# Sequence changes in a minibinder against a Serinicoccus peptidase-domain protein

The target is the peptidase S24/S26A/S26B/S26C domain-containing protein from Serinicoccus.

Target sequence: MPRSRNTQRRLGLARVSGSSMSPTLEAGDTLVVLHGGRPRVGAVVVVRLPADAGGTARPVAVKRLASVRPDGALWVRSDGTGTDSRQLGHLAPGALVAVALLRLPRWRPMRPPRVLRRAAQP

Starting binder sequence: SIIDSFEDLKEELKKVAEKNGYEFEFYHFDDPENEEYKPFPKWTKEQFEKFLKRLAKKLKEIEAEEEEEE

Predicted starting complex, target first:
């Protein structure tokens, strides 16, 4: 069994901006991400998007990994509205920056701990 | 203790990473400009410890998957 290269994998933080992953993620959410992690279909990932039509580099984005081609190319989707592979096509394998592991607890709204139970909730 | 600053958060995540055999280095992917100041949330000790346990479990699952690599 070859020794894993855990020293190449690093934890990081990513801040969600915009609404492209709404309602799964909202602007201001913070994610713990793993650089060097192996993505699985369905995972939330941090990716570099290709430059726009004017040649301007796009920032890193948070998307959902919908599929991976055998050559490693990524098909990513926004959970909400926003630019994703439907407009951009497959992303190169090297576009993967990190895999999201967990979202930090949100700044919670005031929620009575014992007052109401949701009866007959969907 | 209450976690109410970004530095405390980073220090605690570092401890979890090292305990599980990971090097750590924070990447910080902020949206560049209108990072509107959302107040840093104040977590109770229990909320944060629960989160740290979930993170440690997740890291162990990743290691187990790698050892079963086909």
């Amino acid at each position: 069994m070859p020794r894993s290269r855990n020293t190449q994998r690093r934890l990081g933080l990513a801040r969600v901006s915009g609404s492209s992953m709404s309602p799964t993620l909202e602007a201001g959410d913070t994610l713990v991400v793993l650089h060097g992690g192996r993505p699985r279909v369905g995972a939330v990932v941090v990716v570099r998007l290709p430059a726009d039509a004017g040649g301007t580099a796009r920032p890193v984005a948070v998307k959902r990994l919908a599929s991976v081609r055998p050559d490693g190319a990524l098909w990513v989707r926004s959970d909400g509205t926003g630019t994703d592979s439907r407009q951009l096509g497959h992303l190169a394998p090297g576009a993967l920056v990190a895999v999201a592991l967990l979202r930090l607890p949100r700044w919670r709204p005031m929620r009575p701990p014992r007052v109401l139970r949701r009866a007959a909730q969907p | 203790s209450i976690i109410d600053s970004f530095e405390d958060l980073k220090e605690e995540l570092k401890k979890v990473a090292e305990k599980n055999g990971y090097e750590f280095e924070f990447y910080h992917f902020d949206d560049p400009e209108n990072e509107e100041y959302k107040p840093f949330p104040k977590w109770t000790k229990e909320q944060f410890e629960k989160f740290l346990k979930r993170l440690a479990k997740k890291l162990k699952e990743i290691e187990a998957e790698e050892e079963e690599e086909e």

Every structure and binding outcome here comes from computation, and none has been measured experimentally.

## Trial 1: E65K

E65K is predicted to be neutral, so the starting design remains the parent sequence, the running best on which each trial builds. Glu65, in the binder's second helix, forms a salt bridge with target Arg40, whereas Lys65 only grazes target Arg40 and Gln121. Tolerance of a charge reversal suggests that this bridge contributes little.

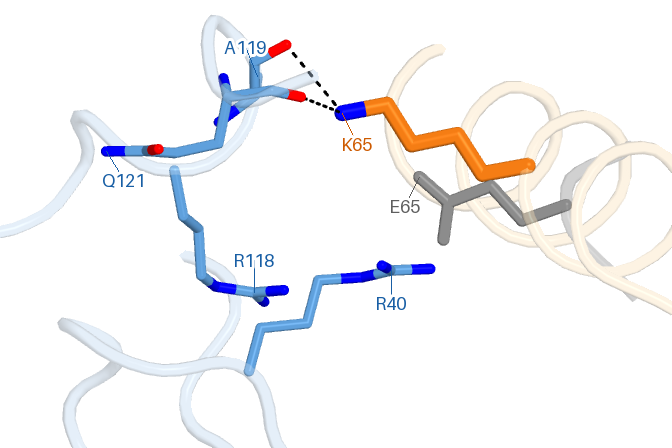
E65K beside target Arg40 and Gln121, with the old side chain in gray, the new one in orange and target residues in blue. Each close-up shows one of several predicted models, with close polar atoms joined by dashes; only those that persist from model to model count as bonds in the text.

## Trial 2: L13M/W43E

L13M/W43E is predicted to improve binding and becomes the parent sequence. In the first helix, binder Leu13 rests against target Leu13 and Val32; Met13 only brushes these and target Leu104. In the second helix, Trp43 lies against target Leu104 and Pro105 and hydrogen-bonds to the latter's backbone, while Glu43 makes no lasting contact.

The binder shifts, bringing its Tyr22, Tyr27 and Phe40 against target Leu11, Gly12 and Trp107, respectively, as its Phe6 and Phe29 lose some packing. The benefit may come from this repositioning, but neither change can be credited alone.

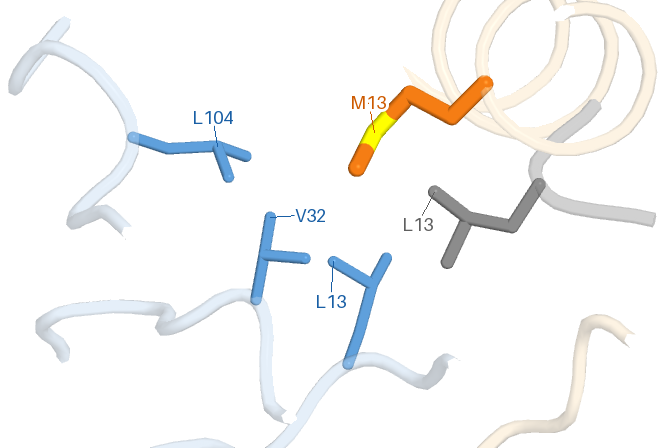
L13M near target Leu13, Val32 and Leu104.

## Trial 3: L9I/M13G

L9I/M13G is predicted to weaken binding greatly and is dropped. In the parent sequence, Leu9 lightly meets target Leu104, and Met13 skims target Leu13, Val32 and Leu104. The variant cannot be placed reliably on the target. Glycine removes a nonpolar side chain, and both new residues favor helices less than those they replace, so the first helix may be destabilized.

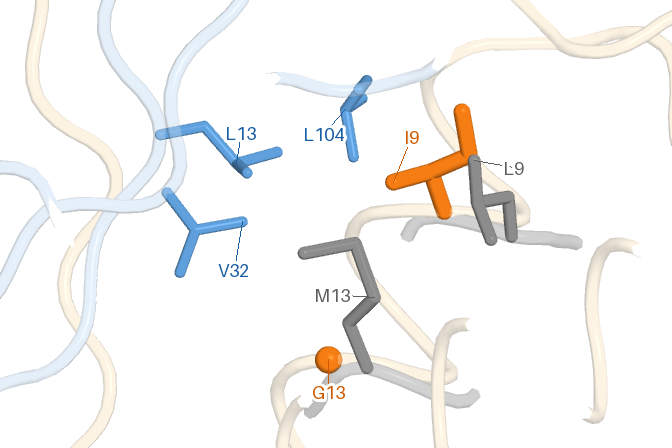
L9I/M13G with target Leu13, Val32 and Leu104.

## Trial 4: L9V

On its own, L9V is predicted to be highly deleterious, and Leu9 stays. Although this binder leucine makes only glancing contact with target Leu104, valine leaves the complex without a dependable arrangement. That light contact hardly explains so large an effect. Shorter and branched next to the backbone, valine may support the helix or the binder's own core poorly.

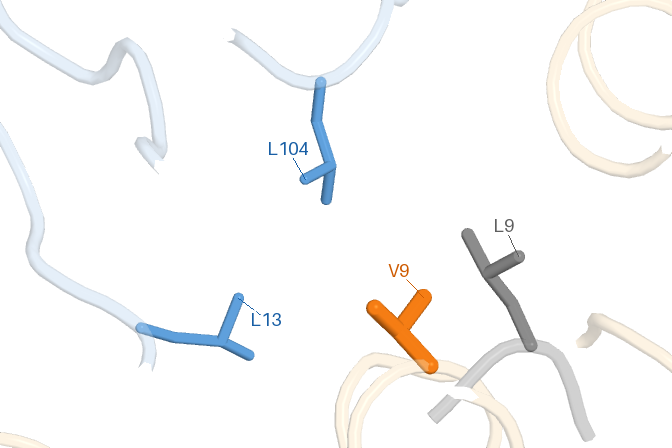
L9V near target Leu13 and Leu104.

## Trial 5: Y22H/L59I

Y22H/L59I is expected to reduce affinity sharply and is not kept. Binder loop residue Tyr22 lies against target Arg9, Leu11 and Leu34, and Leu59 reaches the same Leu11 from the second helix. With both changed, the binding mode is uncertain. A smaller, more polar ring or a differently branched side chain could disrupt this nonpolar cluster; the trial does not separate them.

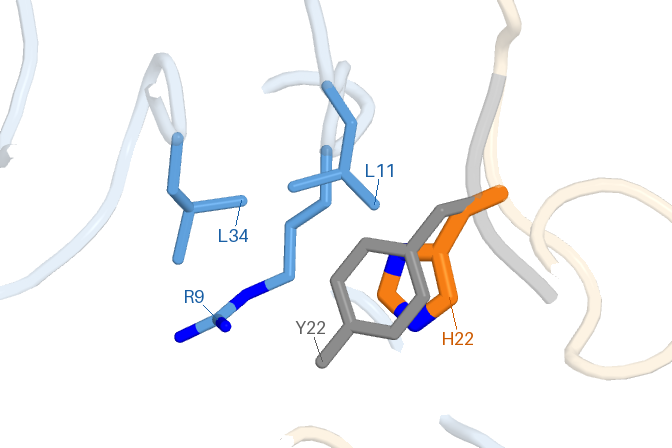
Y22H, laid onto the earlier design's pose, with target Arg9, Leu11 and Leu34.

## Trial 6: L9M/E36P/E69Q

The combination L9M/E36P/E69Q is predicted to be harmful, leaving the parent sequence unchanged. Binder Met9 meets target Leu104 more fully than leucine does, and loop position 36 has no stable target contact before or after. Gln69 replaces a salt bridge to target Arg38 with a hydrogen bond.

As the binder moves, its Phe6 gains target Leu13, while its Tyr27 and Phe48 lose target Gly12 and Pro105. The lost charge pairing, a proline-constrained loop or altered packing around Met9 could each contribute.

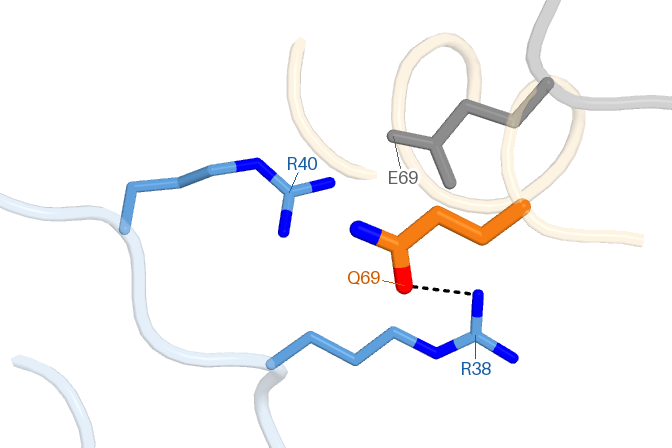
E69Q beside target Arg38 and Arg40.

## Trial 7: F24K/E25T/E33I

F24K/E25T/E33I is predicted to impair binding and is set aside. In the binder's strand, Phe24 covers target Leu11 and Leu13, while Glu25 forms a salt bridge with target Arg10 and a backbone hydrogen bond with Leu11. Lys24 has no persistent partner, and Thr25 only skims that Leu11.

Binder Ile33 reaches target Arg15, where Glu33 merely grazed target Pro112, and the shifted binder finds other new packing. However, its Glu23 also loses a backbone bond to target Leu11. Disrupted strand pairing and the loss of an aromatic ring probably outweigh the gains.

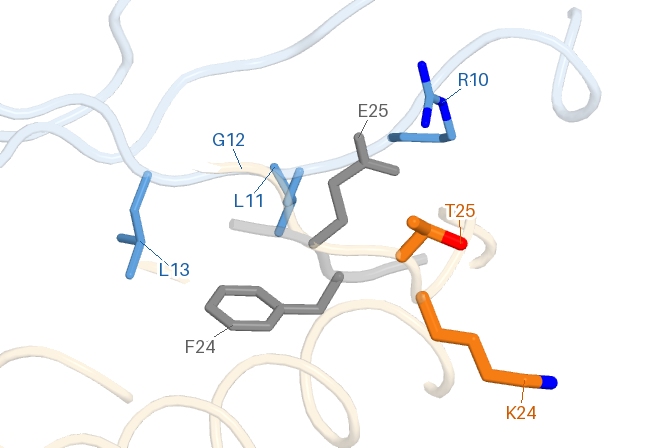
F24K/E25T along target Arg10, Leu11, Gly12 and Leu13.

## Trial 8: F6R/E36A/I62V

Together, F6R/E36A/I62V is expected to reduce affinity, and the parent sequence stands. Binder Phe6 contacts target Trp107, whereas Arg6 sits near the similarly positive target Arg15. Shortening binder Ile62 to valine turns its packing against target Leu101 into faint contacts with Arg9, Leu34 and Leu101. Position 36 stays off the interface. Repulsion and looser packing are plausible costs, despite new contacts from binder Phe29 and Lys58.

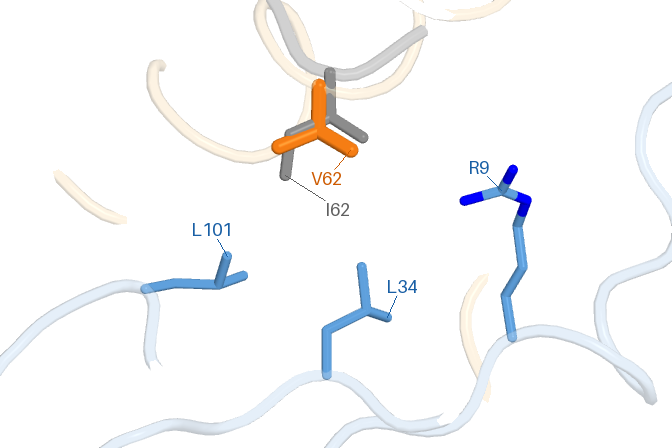
I62V among target Arg9, Leu34 and Leu101.

## Trial 9: A17F

A17F is predicted to impair binding severely and is discarded. Ala17, in the binder's first helix, just reaches target Leu11; with phenylalanine, no reliable complex emerges. A neighboring leucine might seem a good partner for an aromatic ring, but there is probably too little room here.

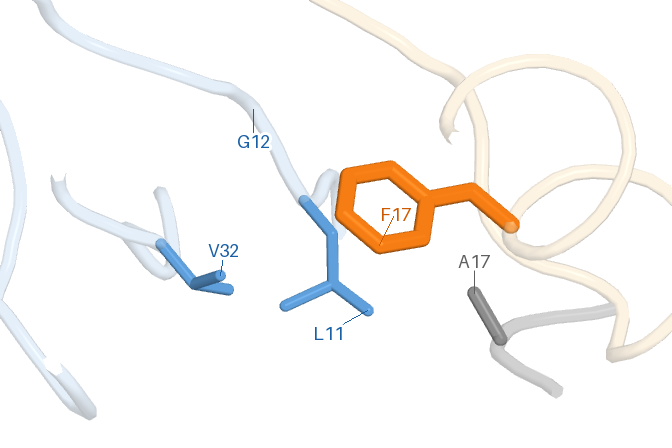
A17F near target Leu11, Gly12 and Val32.

## Trial 10: M13F/F51Y/K58L

M13F/F51Y/K58L is predicted to weaken binding and is not carried forward. Light contacts give way to firmer ones as binder Phe13 settles against target Val32 and Leu104, and Leu58 against target Leu102. Phe51 in the second helix, however, spans target Val32, Leu102, Leu104 and Pro105; Tyr51 keeps only Leu104 and adds Trp107.

The binder shifts, and its Phe40, Thr44 and Gln47 lose contacts with the target loop bearing Pro105 and Trp107. A hydroxyl may suit this nonpolar patch poorly, though the other changes could also drive the movement.

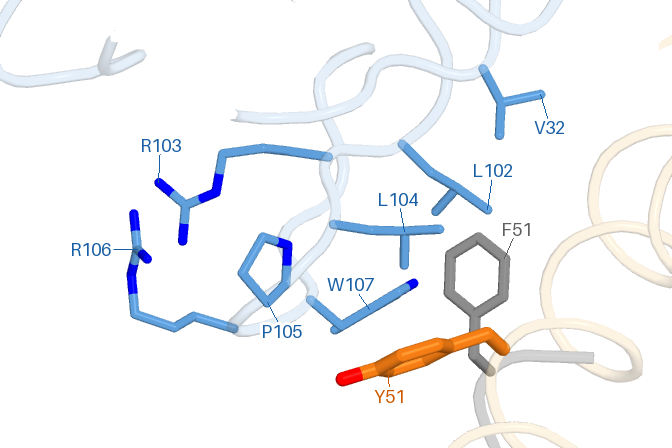
F51Y with target Val32, Leu102, Leu104, Pro105 and Trp107.

## Trial 11: F6S/F26M/Q47Y

F6S/F26M/Q47Y is predicted to be very harmful, so the parent sequence is retained. Beforehand, binder Phe6, Phe26 and Gln47 rest on target Trp107, Leu13 and Pro105, respectively. Afterward, the binder's placement is unresolved. Removing aromatic rings from nonpolar contacts is a likely cost, although crowding by Tyr47 cannot be excluded.

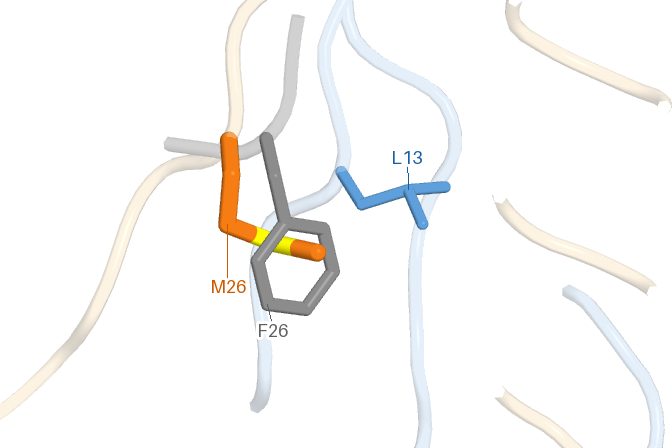
F26M beside target Leu13.

## Trial 12: F6V/E23N/Y27R

F6V/E23N/Y27R is expected to reduce affinity greatly and is rejected. Binder Glu23 contacts target Gln8 and Arg10 and pairs through its backbone with Arg9 and Leu11. Binder Phe6 meets target Trp107, and Tyr27 lies against target Gly12 and His35. The variant gives no trustworthy geometry. Asparagine may favor the strand less, valine offers less surface, and arginine adds positive charge near an arginine-rich target.

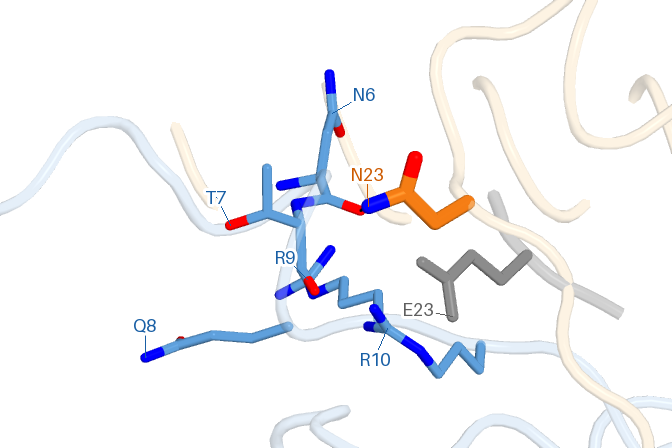
E23N alongside target Gln8, Arg9 and Arg10.

## Trial 13: E65D

E65D is predicted to be deleterious, and Glu65 is kept. Aspartate preserves the salt bridge to target Arg40, but the binder shifts: its Thr44 leaves target Trp107 while its Leu9 and Phe29 gain packing. These contacts do not clearly explain the result. Since lysine was tolerated in the starting design, holding the bridge with a shorter side chain may cost more than giving it up.

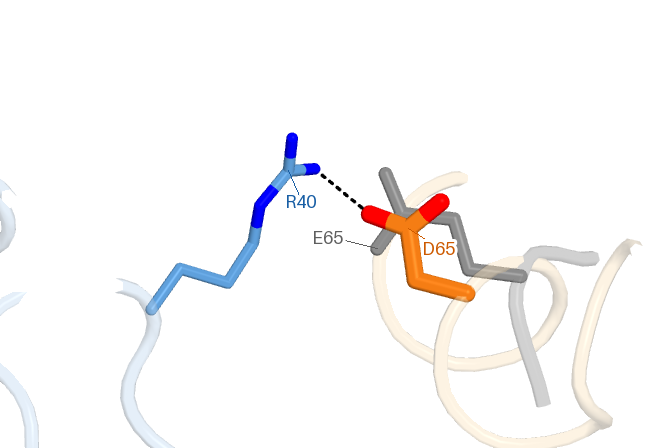
E65D beside target Arg40.

## Trial 14: T44I/F51A

The pair T44I/F51A is predicted to weaken binding substantially and is not adopted. Binder Ile44 contacts target Trp107 just as threonine does. Ala51 loses target Val32 and scarcely reaches Leu102, Leu104 and Pro105, all of which Phe51 covers. Binder Met13 and Leu55 now meet target Val32, but its Tyr22 and Tyr27 lose target Leu11 and Gly12. The gap left by the ring is the likeliest cause, although F51A is not tested alone.

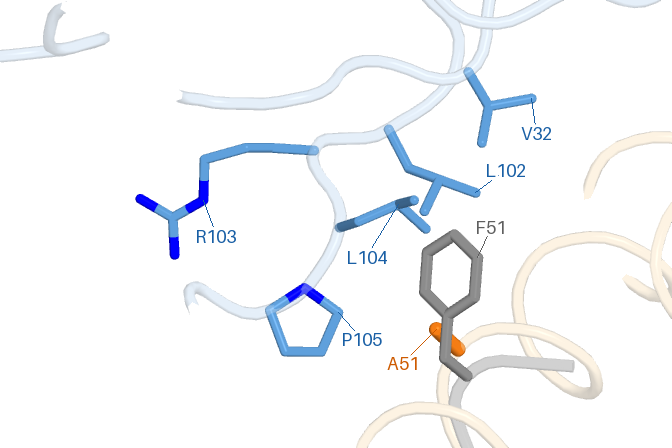
F51A facing target Val32, Leu102, Leu104 and Pro105.

## Trial 15: Y22F

Y22F is predicted to strengthen binding and joins the parent sequence. Binder Phe22 keeps tyrosine's contacts with target Arg9, Leu11 and Leu34. Elsewhere, binder Phe24 gains target Val32, Phe29 gains target Leu13, and Glu63 forms a salt bridge with target Arg9, while Tyr27 leaves target Gly12 and His35. Only a hydroxyl is removed, suggesting that this leucine-lined site prefers a wholly nonpolar ring, which also fits the histidine variant in trial 5.

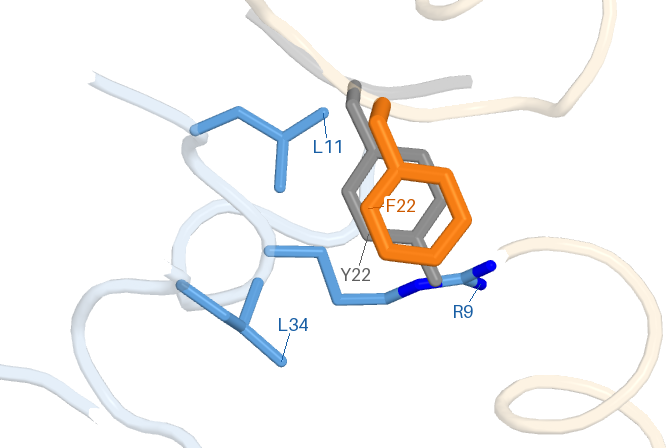
Y22F among target Arg9, Leu11 and Leu34.

## Trial 16: E33Y/Y37M/K50E

E33Y/Y37M/K50E is expected to enhance affinity, and all three changes are carried forward. In the parent sequence, loop residue Glu33 forms a salt bridge with target Arg108. Tyr33 instead lies against target Leu104 and Trp107 and hydrogen-bonds to the Pro105 backbone. Binder Met37 keeps tyrosine's contact with target Trp107, and position 50 has no consistent target partner in either form.

Binder Phe29 gains target Ala14, Phe6 releases target Leu104 and Trp107, and Phe48 also leaves that tryptophan. Tyr33 plausibly helps by pairing ring packing with a hydrogen bond, but its effect is not isolated.

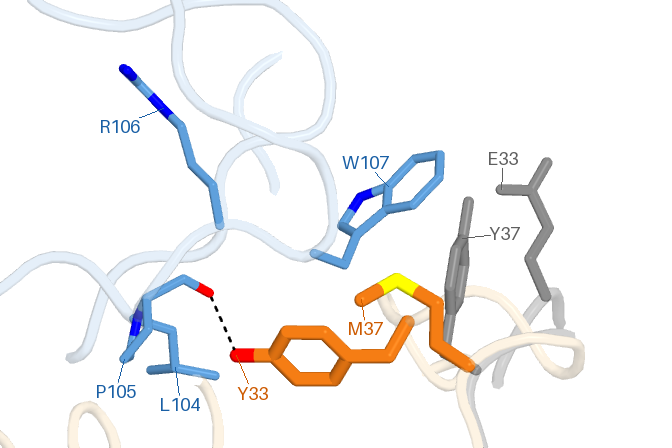
E33Y/Y37M near target Leu104, Pro105 and Trp107, with the old binder laid onto the new pose.

## Trial 17: L9F/F40Y/F51K

L9F/F40Y/F51K is predicted to be strongly deleterious and is dropped. In the parent sequence, Leu9 meets target Leu104, Phe40 has no sustained target contact, and Phe51 covers target Val32, Leu102, Leu104 and Pro105. The variant has no dependable placement. Lysine would put a charge against that nonpolar patch, and the bulkier Phe9 may add crowding.

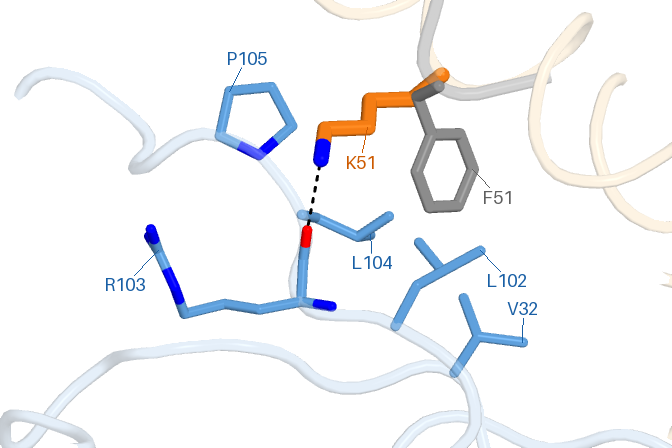
F51K with target Val32, Leu102, Leu104 and Pro105.

## Final design: L13M/Y22F/E33Y/Y37M/W43E/K50E

The best design comes from trial 16 and includes the changes from trials 2 and 15. It is predicted to bind far better than the starting design, with a confidently modelled interface.

Final binder sequence: SIIDSFEDLKEEMKKVAEKNGFEFEFYHFDDPYNEEMKPFPKETKEQFEEFLKRLAKKLKEIEAEEEEEE

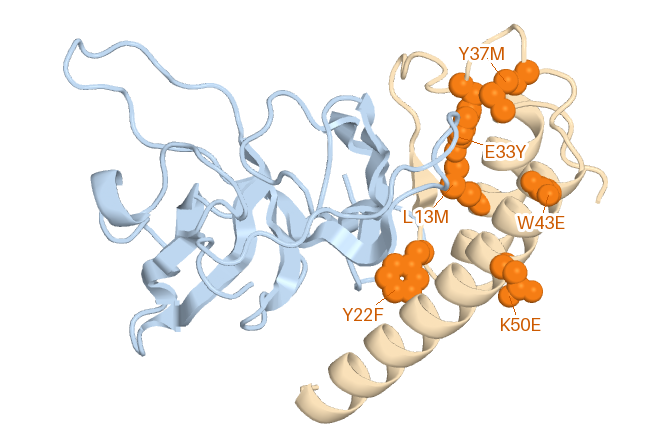
The whole final complex, with the target in pale blue, the binder in pale orange and side chains that differ from the start as orange spheres.

## What this target wants from a binder

The predictions favor nonpolar coverage of the target's strands. Binder Phe22, Phe24, Phe26 and Phe29 cover the region around target Leu11 and Leu13, while binder Glu23 and Glu25 pair backbone to backbone with the target's Arg9 to Leu11 stretch. On the second helix, phenylalanine is favored at position 51, against target Val32, Leu102, Leu104 and Pro105, with binder Leu55, Leu59 and Ile62 extending the aliphatic surface.

At the target's Leu104 to Trp107 loop, the favored design offers Leu9, Tyr33 and Met37, combining nonpolar packing with a hydrogen bond to the target backbone. Binder Glu66 and Glu69 complement target Arg9 and Arg38, whereas the salt bridge from position 65 appears dispensable. Met13 and Glu43 are supported only as a pair.

The predictions disfavor valine at binder position 9, a bulky ring at 17 and aspartate at 65. Combined changes also argue, less directly, against glycine at 13, small or polar replacements for the rings at 22, 24 and 51, and added arginine at 6 or 27. Even positions with little target contact can be sensitive to side-chain shape, probably because they help hold the binding surface in place.